# An antibody Fv against streptococcal ribonuclease P

The target is ribonuclease P from Streptococcus, possibly just one domain of it.

Target sequence: MKEIKDYLAYQGEQYRNPEKAGAEKDKMLDLRQKGQEARKTFTHLAECFQARHSDWNLHPTSQWMNQAQRLRPHFWGYLQREGHVTEPMMALRLYGNQNNWGISIEVSFVERKKDETTLSKQAKVLDVPVVEGIYYWVQKNDESYRV

The binder is an antibody Fv with a heavy chain (HC) and a light chain (LC), each numbered sequentially.

Starting design: VH: EVQLQESGPSLVKPSQTLSLTCSVTGDSNDDYDWSWIRKFPGNKLEYMGYIDESGYTYYHPSLKSRISITRDTSKNQYYLQLNSVTTEDTATYYCASETLMVWGAGTTVTVSS VL: DIVLTQSPATLSVTPGDSVSLSCRASQSVSTSLHWYQQKSHESPRLLIKYADELESGIPSRFSGSGSGTDFTLSINSVETEDFGMYFCQQVKTLPETFGGGTKLEIK

Folding the sequences together gives this model.
């Protein structure tokens, strides 16, 4: 878990290919190592969780940076029941900041295939009743709370 | 070729909520981050925040008590909501993608009684 | 927030002149700085990305240089379509910030 905290200290910063970073080459190499270690740690946690749900498949976990090379402030991993690609998934998510971060498990809408049947099935996540032991989690800005 | 177009009211009264839509057309990937940026009278630009492909949002610290950025990926639309506006929120509002390095045409919003 | 200071605020030149526009950051942004041109009633047009990378379709008379805190946009032999506003943007650290702009106008 130290790897996660160390990475989150740099959330939102832009990474540059070390060979293009000039005087900041060593800093970029360090950021890359931190990003890779944080993702590896999160992936291990997701694999441990998946092992307790043997008929669910873990999709590749999120990269530590986005396509504009900005360090992501979070990680996620989707779990999908084998053969059920159009149904809601479980999502393991890590979010927060260096001093206050956490991991949640959510029922998630999957947007991989978008046709009439997939959208209808995915909307079923809104039909899940709130029962004892299940609650909604809300994140607004950097603040999170149970509803 | 991706194109961005902002839409919404041109006039909003103080204390009301400003709501804008960014419509994305062309070849767009669900994996992009989409940002809102505004330009005040006098040419000052302010980065407001973004929403990413997972639904995570970042907001400028000065705005985060009253801003909301949301999306509807089935419509390729991204939304800005700014609560409790004042005349200081009068600006031209742009949506943009850092990945594609493209900006919308902008929509001017005046906050006035 | 990282403050970007652009100078001069206004630059009056004759077509054919060569000019340099300055952008200075309050702390290092490495090379994560972009340059835009904006004309009245238009969206910003990307000219230079990452301090010195010329955007596809932009004339080669535009160039960028610098790293860290001091950046320069250069226009070699200004043409009449080059008049307008120029902004720098840092994308190193959130929130991203913009300079106050330099107006390039005909003398």
């Amino acid at each position: 878990m130290k790897e996660i905290k160390d990475y989150l200290a740099y959330q939102g910063e832009q990474y540059r290919n070390p060979e293009k970073a000039g005087a900041e080459k060593d800093k970029m190499l360090d950021l890359r190592q931190k990003g890779q270690e944080a993702r590896k740690t999160f992936t291990h946690l997701a694999e441990c969780f998946q092992a307790r749900h043997s008929d669910w498949n873990l999709h590749p976990t999120s990269q530590w940076m986005n396509q504009a090379q900005r360090l992501r402030p979070h990680f996620w991993g989707y779990l999908q029941r084998e053969g059920h690609v159009t149904e809601p998934m479980m999502a393991l998510r890590l979010y927060g900041n260096q001093n206050n971060w956490g991991i949640s498990i959510e029922v998630s809408f999957v947007e991989r295939k978008k046709d009439e049947t997939t959208l209808s099935k995915q909307a079923k996540v809104l039909d899940v009743p709130v029962v004892e032991g299940i609650y909604y989690w809300v994140q607004k800005n950097d603040e999170s709370y149970r509803v | 070729e991706v194109q961005l177009q902002e839409s919404g009211p041109s006039l909003v009264k103080p204390s009301q909520t400003l709501s804008l839509t960014c419509s994305v057309t062309g070849d767009s990937n669900d994996d992009y981050d989409w940002s809102w940026i505004r330009k005040f009278p006098g040419n000052k630009l302010e980065y407001m925040g973004y929403i990413d492909e997972s639904g995570y949002t970042y907001y400028h610290p000065s705005l985060k008590s009253r801003i909301s950025i949301t999306r509807d990926t089935s419509k390729n639309q991204y939304y800005l909501q700014l609560n409790s506006v004042t005349t200081e929120d009068t600006a031209t509002y742009y949506c943009a993608s850092e990945t594609l390095m493209v900006w919308g045409a902008g929509t001017t919003v005046t906050v006035s009684s | 927030d990282i403050v970007l200071t652009q100078s001069p605020a206004t630059l009056s030149v004759t077509p054919g002149d060569s000019v340099s526009l300055s952008c200075r950051a309050s702390q290092s942004v490495s090379t994560s700085l972009h340059w835009y041109q904006q004309k009245s009633h238009e969206s910003p047009r990307l000219l230079i990305k990452y301090a010195d990378e010329l955007e596809s379709g932009i004339p080669s008379r535009f160039s960028g240089s610098g790293s860290g805190t001091d950046f320069t946009l250069s226009i070699n032999s200004v043409e009449t379509e080059d008049f307008g506003m120029y902004f720098c943007q840092q994308v190193k650290t959130l929130p991203e910030t913009f300079g106050g702009g330099t107006k390039l106008e005909i003398k």

The site is mostly loop, including the target's Gly12 to Arg16 and Asn66 to His74. Binder residues always carry HC or LC, and all others are the target's. Every structure here is a model, and every outcome a prediction drawn from it, not a measurement. Each candidate is built on the best design so far, the template.

## Contacts with Arg16, Arg70 and Gln67

The first candidate changes LC tyrosine 50 to valine. This CDR2 tyrosine hydrogen-bonds to Gln14 and lies against both Gln14 and Arg16. The predicted interaction loses a great deal of strength against the template, and no reliable pose emerges. Valine is probably too short to replace the broad ring beneath those long side chains.

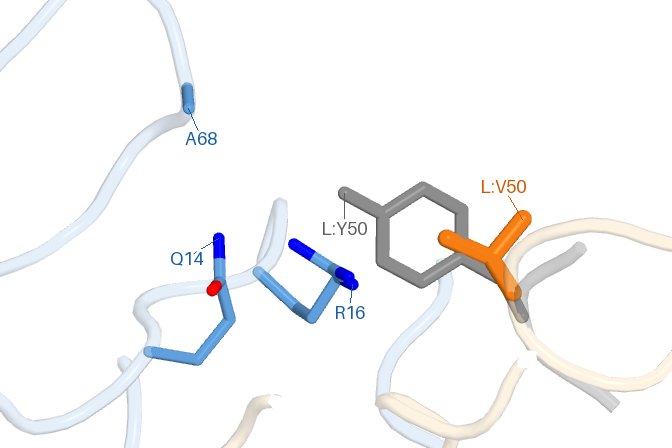
LC tyrosine 50 to valine near Gln14, Arg16 and Ala68, with the old side chain gray, the new one orange and target residues blue. In every panel, a dashed line is a polar contact in that particular model; the text counts only contacts that most of the models share.

Next comes HC glutamate 98 to asparagine, at a CDR3 residue that forms a salt bridge with Arg70. For binding, the computed result is a large loss relative to the template. The model cannot place this variant with confidence. A shorter, neutral side chain may leave Arg70 poorly compensated, or may unsettle the loop itself.

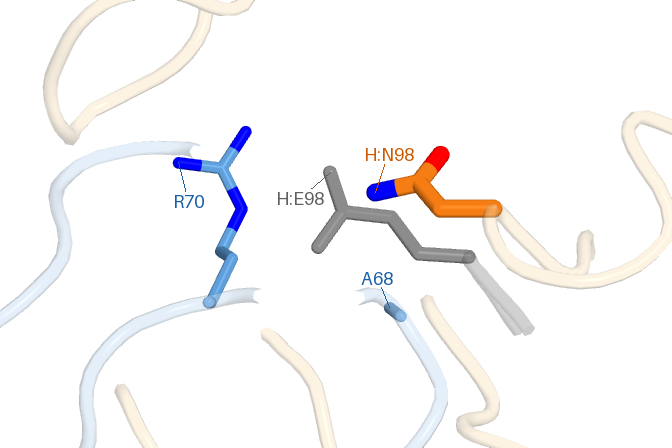
HC glutamate 98 to asparagine, with Ala68 and Arg70.

HC tyrosine 32 to arginine replaces a CDR1 ring that rests on Gln67. Set against the template, predicted binding is about equivalent. The arginine only grazes Gln67, which suggests that the ring contributes little. The starting design remains the template.

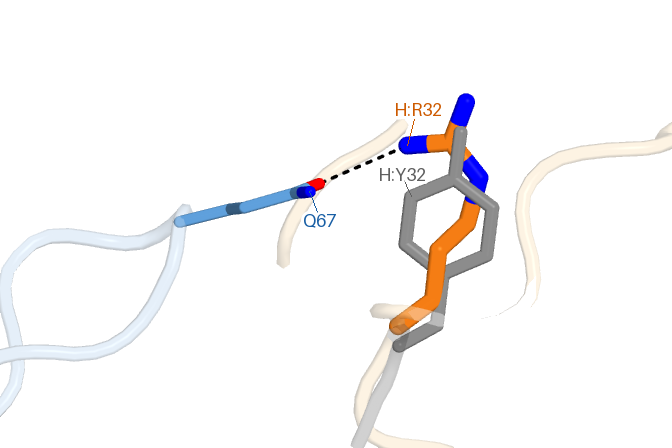
HC tyrosine 32 to arginine, with Gln67.

## The heavy chain along Asn66 to Trp76

This candidate combines HC aspartate 33 to serine with HC tyrosine 56 to isoleucine. The aspartate contacts and hydrogen-bonds to Asn66, while the tyrosine covers Pro73 and His74. With both made, the binder is expected to grip about as tightly as the template, which stays in place.

The pose shifts, with HC Ser33 brushing Ala68 and HC Ile56 meeting His74 and Trp76. HC Asp52 and HC Glu53 give up contacts with His74 and Trp76 for new ones around Asn66, and gains may simply offset losses. The HC Glu98 bridge to Arg70 also goes, so that bridge alone may not explain the asparagine result.

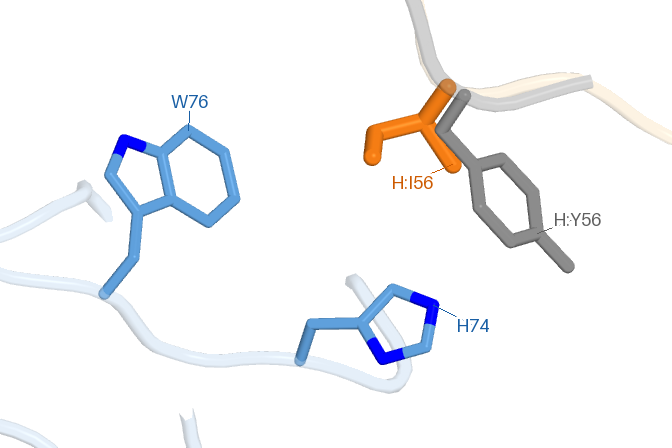
HC tyrosine 56 to isoleucine, with His74 and Trp76, the old binder laid onto the new pose.

Another pair is HC tyrosine 56 to leucine and LC valine 91 to tryptophan. The tyrosine again starts on Pro73 and His74, and the CDR3 valine hydrogen-bonds to Arg70 through its backbone. Versus the template, the pair is predicted to bind far worse and has no dependable pose. A bulky indole might crowd the Arg70 region, but the two mutations cannot be judged separately.

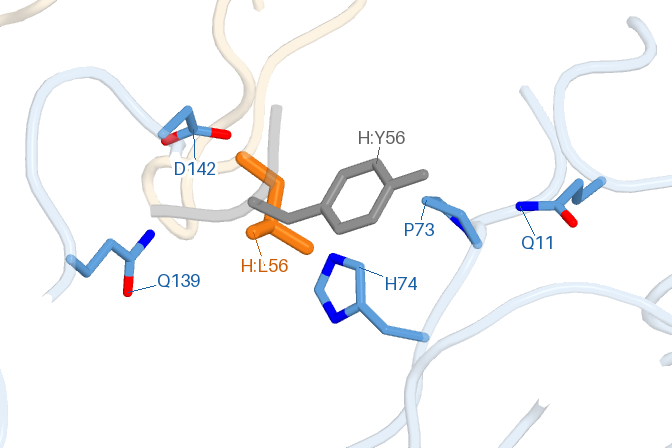
HC tyrosine 56 to leucine, with Gln11, Pro73, His74, Gln139 and Asp142.

HC aspartate 33 to glutamate comes with HC tyrosine 50 to arginine. The aspartate is the one bonded to Asn66, and the tyrosine makes only glancing contact with Pro73. The modelled interaction loses much of the template's strength, and its geometry is uncertain. A new positive charge near Arg70 could be responsible, as could the longer acid.

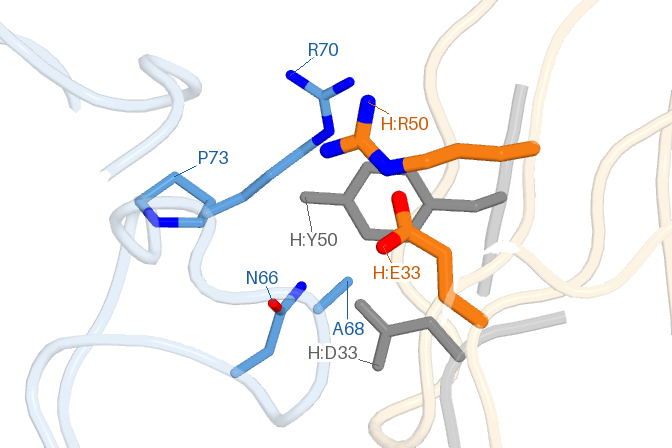
HC aspartate 33 to glutamate and HC tyrosine 50 to arginine, with Asn66, Ala68, Arg70 and Pro73.

HC aspartate 52 to arginine alters a CDR2 residue that pairs with Arg72 and hydrogen-bonds to His74. The predicted result for binding is a loss relative to the template, with no settled pose. The likely cause is that reversing the charge turns attraction to Arg72 into repulsion.

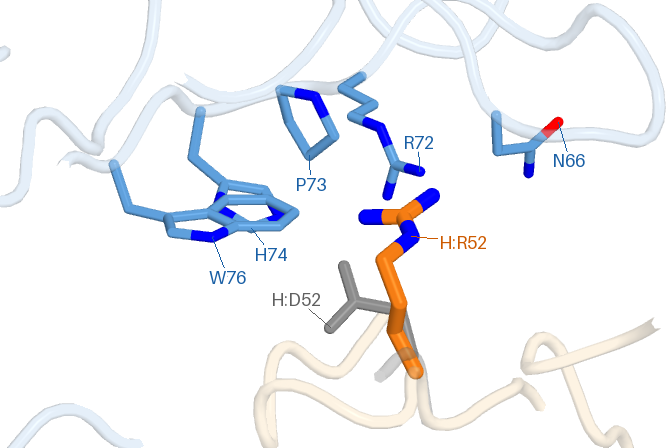
HC aspartate 52 to arginine, with Asn66, Arg72, Pro73, His74 and Trp76, the variant laid onto the earlier design's pose.

## Around Glu24, Ala68 and Gln14

LC serine 30 to glycine removes a CDR1 side chain from a residue that touches and hydrogen-bonds to Glu24. Against the template, predicted binding is stronger, and this becomes the new template. Glycine hardly reaches Glu24, so the contacts do not explain the gain. Extra backbone freedom is one possibility.

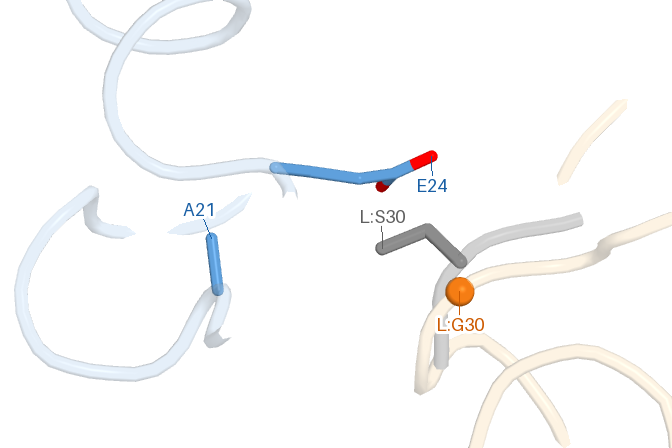
LC serine 30 to glycine, with Ala21 and Glu24.

The next candidate joins HC aspartate 33 to valine with HC tyrosine 59 to arginine. The aspartate still engages Asn66, and the tyrosine leans on Asp142. Once both are made, the binder is expected to grip more tightly than the template, and both are carried forward.

In a shifted pose, HC Val33 nestles against Asn66, Gln67 and Ala68, while HC Arg59 finds no consistent partner. HC Tyr50 now meets Arg70, and HC Asp52 and HC Glu53 reach Asn66, at the cost of their contacts with His74 and Trp76. HC Tyr32 leaves Gln67. A compact nonpolar group plausibly suits this stretch of loop, though neither mutation is tested alone.

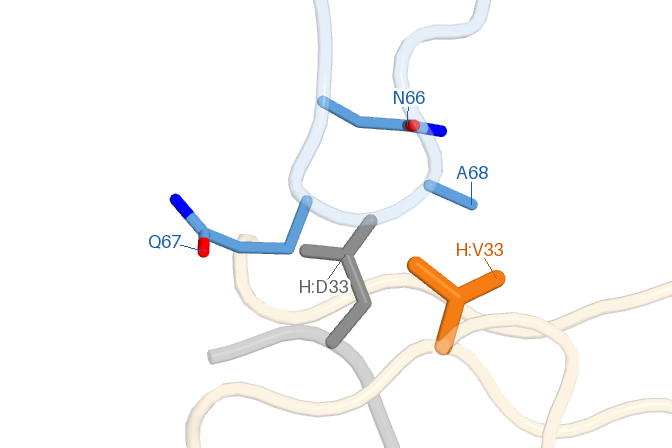
HC aspartate 33 to valine, with Asn66, Gln67 and Ala68.

LC valine 91 to lysine changes a residue that now touches Gln14 as well as making its backbone bond to Arg70. Versus the template, it is computed to bind better, and the lysine is kept.

The backbone bond survives, but the new charge sits close to Arg70, which would ordinarily be unfavorable. Elsewhere HC Asp31 gains a salt bridge to Arg112, while hydrogen bonds from LC Thr31 to Arg16 and LC Tyr50 to Gln14 disappear. These contacts offer no clear reason for the improvement.

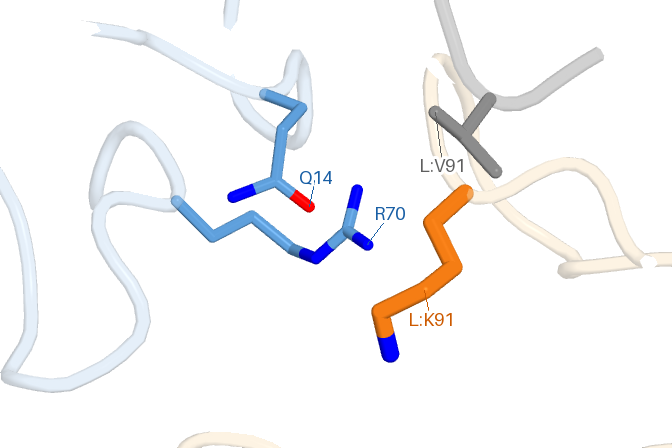
LC valine 91 to lysine, with Gln14 and Arg70.

## HC CDR2 and LC CDR1

HC tyrosine 50 to phenylalanine takes the hydroxyl off the ring lying against Arg70. The predicted interaction keeps roughly the strength of the template, so the tyrosine stays. Phenylalanine makes the same contact, suggesting that the hydroxyl is dispensable. The HC Asp31 bridge to Arg112 drops out at no evident cost.

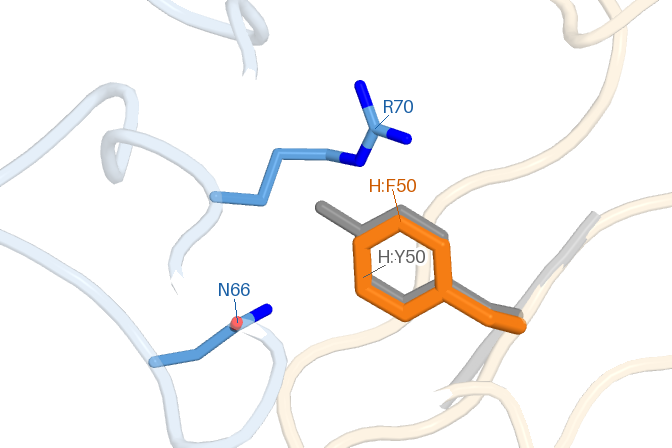
HC tyrosine 50 to phenylalanine, with Asn66 and Arg70.

HC aspartate 52 to alanine trims a residue that now contacts Asn66 and still pairs with Arg72. Here the computed result is a large loss of binding relative to the template, and no convincing pose is found. Taken with the arginine variant, this suggests that the carboxylate itself matters, since removing the charge is costly even without reversing it.

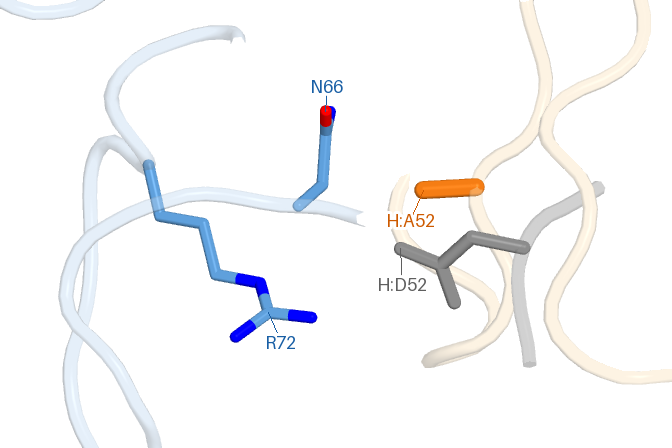
HC aspartate 52 to alanine, with Asn66 and Arg72.

HC threonine 57 to alanine is paired with LC serine 32 to isoleucine. The threonine has no lasting target contact, and the serine by now only skims Gln14. Compared with the template, predicted binding is stronger, and both mutations are adopted.

LC Ile32 packs against Gln14, while HC Ala57 stays clear of the target. New hydrogen bonds link HC Asp52 to Asn66 and LC Thr93 to Glu13, and LC Lys91 no longer sits close to Arg70's charge. The Arg112 bridge and a backbone bond from LC Thr31 to Glu24 are lost. Better packing on Gln14 is a reasonable explanation, but an indirect effect of the alanine cannot be excluded.

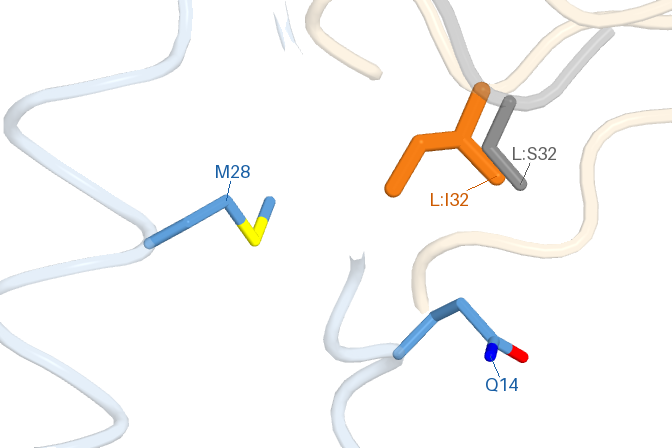
LC serine 32 to isoleucine, with Gln14 and Met28.

HC glutamate 53 to leucine replaces a residue that lies on Asn66 and Gln67, hydrogen-bonds to the Gln67 backbone and forms a salt bridge with Arg72. Once it is made, the binder is expected to grip more loosely than the template, so the glutamate stays. Leucine retains contact with Gln67, including a backbone hydrogen bond, but loses Arg72 and Asn66, and HC Asp52 loses its hydrogen bond to Asn66. Similar bulk apparently cannot substitute for the charge.

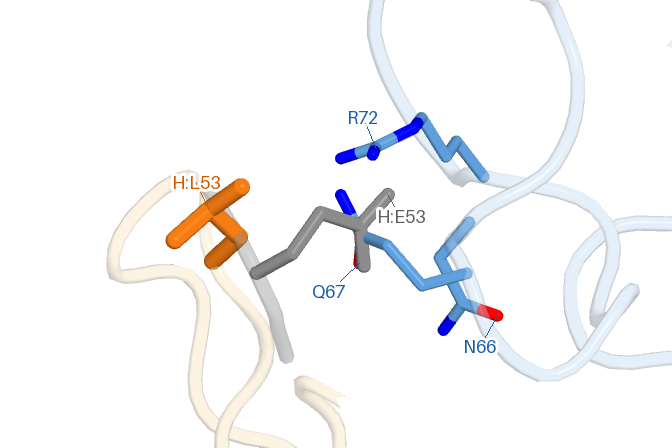
HC glutamate 53 to leucine, with Asn66, Gln67 and Arg72.

## The whole interface

The best design carries HC Val33, HC Ala57, HC Arg59, LC Gly30, LC Ile32 and LC Lys91. It is predicted to bind far better than the start, with a confidently modelled interface in which HC Arg59 does form a salt bridge with Asp142.

Final design: VH: EVQLQESGPSLVKPSQTLSLTCSVTGDSNDDYVWSWIRKFPGNKLEYMGYIDESGYAYRHPSLKSRISITRDTSKNQYYLQLNSVTTEDTATYYCASETLMVWGAGTTVTVSS VL: DIVLTQSPATLSVTPGDSVSLSCRASQSVGTILHWYQQKSHESPRLLIKYADELESGIPSRFSGSGSGTDFTLSINSVETEDFGMYFCQQKKTLPETFGGGTKLEIK

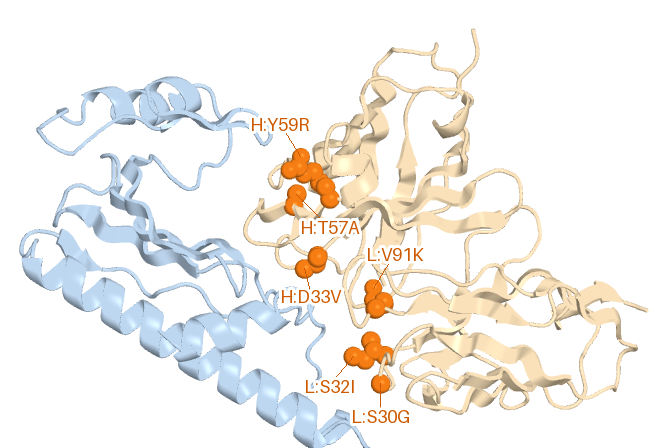
The final complex, target pale blue and binder pale orange, with side chains that differ from the start as orange spheres.

The predictions favor acids facing this target's arginines, most clearly HC Asp52 and HC Glu53 at Arg72. They also favor keeping HC Glu98, although its bridge to Arg70 does not persist. LC Glu96 at Arg70 and LC Glu53 at Arg16 fit the pattern but are untested.

Rings suit LC 50, against Arg16, and HC 50, against Arg70, where tyrosine and phenylalanine serve alike. Branched nonpolar side chains appear to suit HC 33, on Gln67 and Ala68, and LC 32, on Gln14, though each arrives with a second mutation. Glycine at LC 30 and lysine at LC 91 are favored for reasons the contacts leave open.

The changes to avoid are neutralizing or reversing the acids at Arg72, swapping HC Glu98 for asparagine and shrinking the LC Tyr50 ring to valine. Tryptophan at LC 91 and arginine at HC 50 deserve caution, on the evidence of paired mutations only.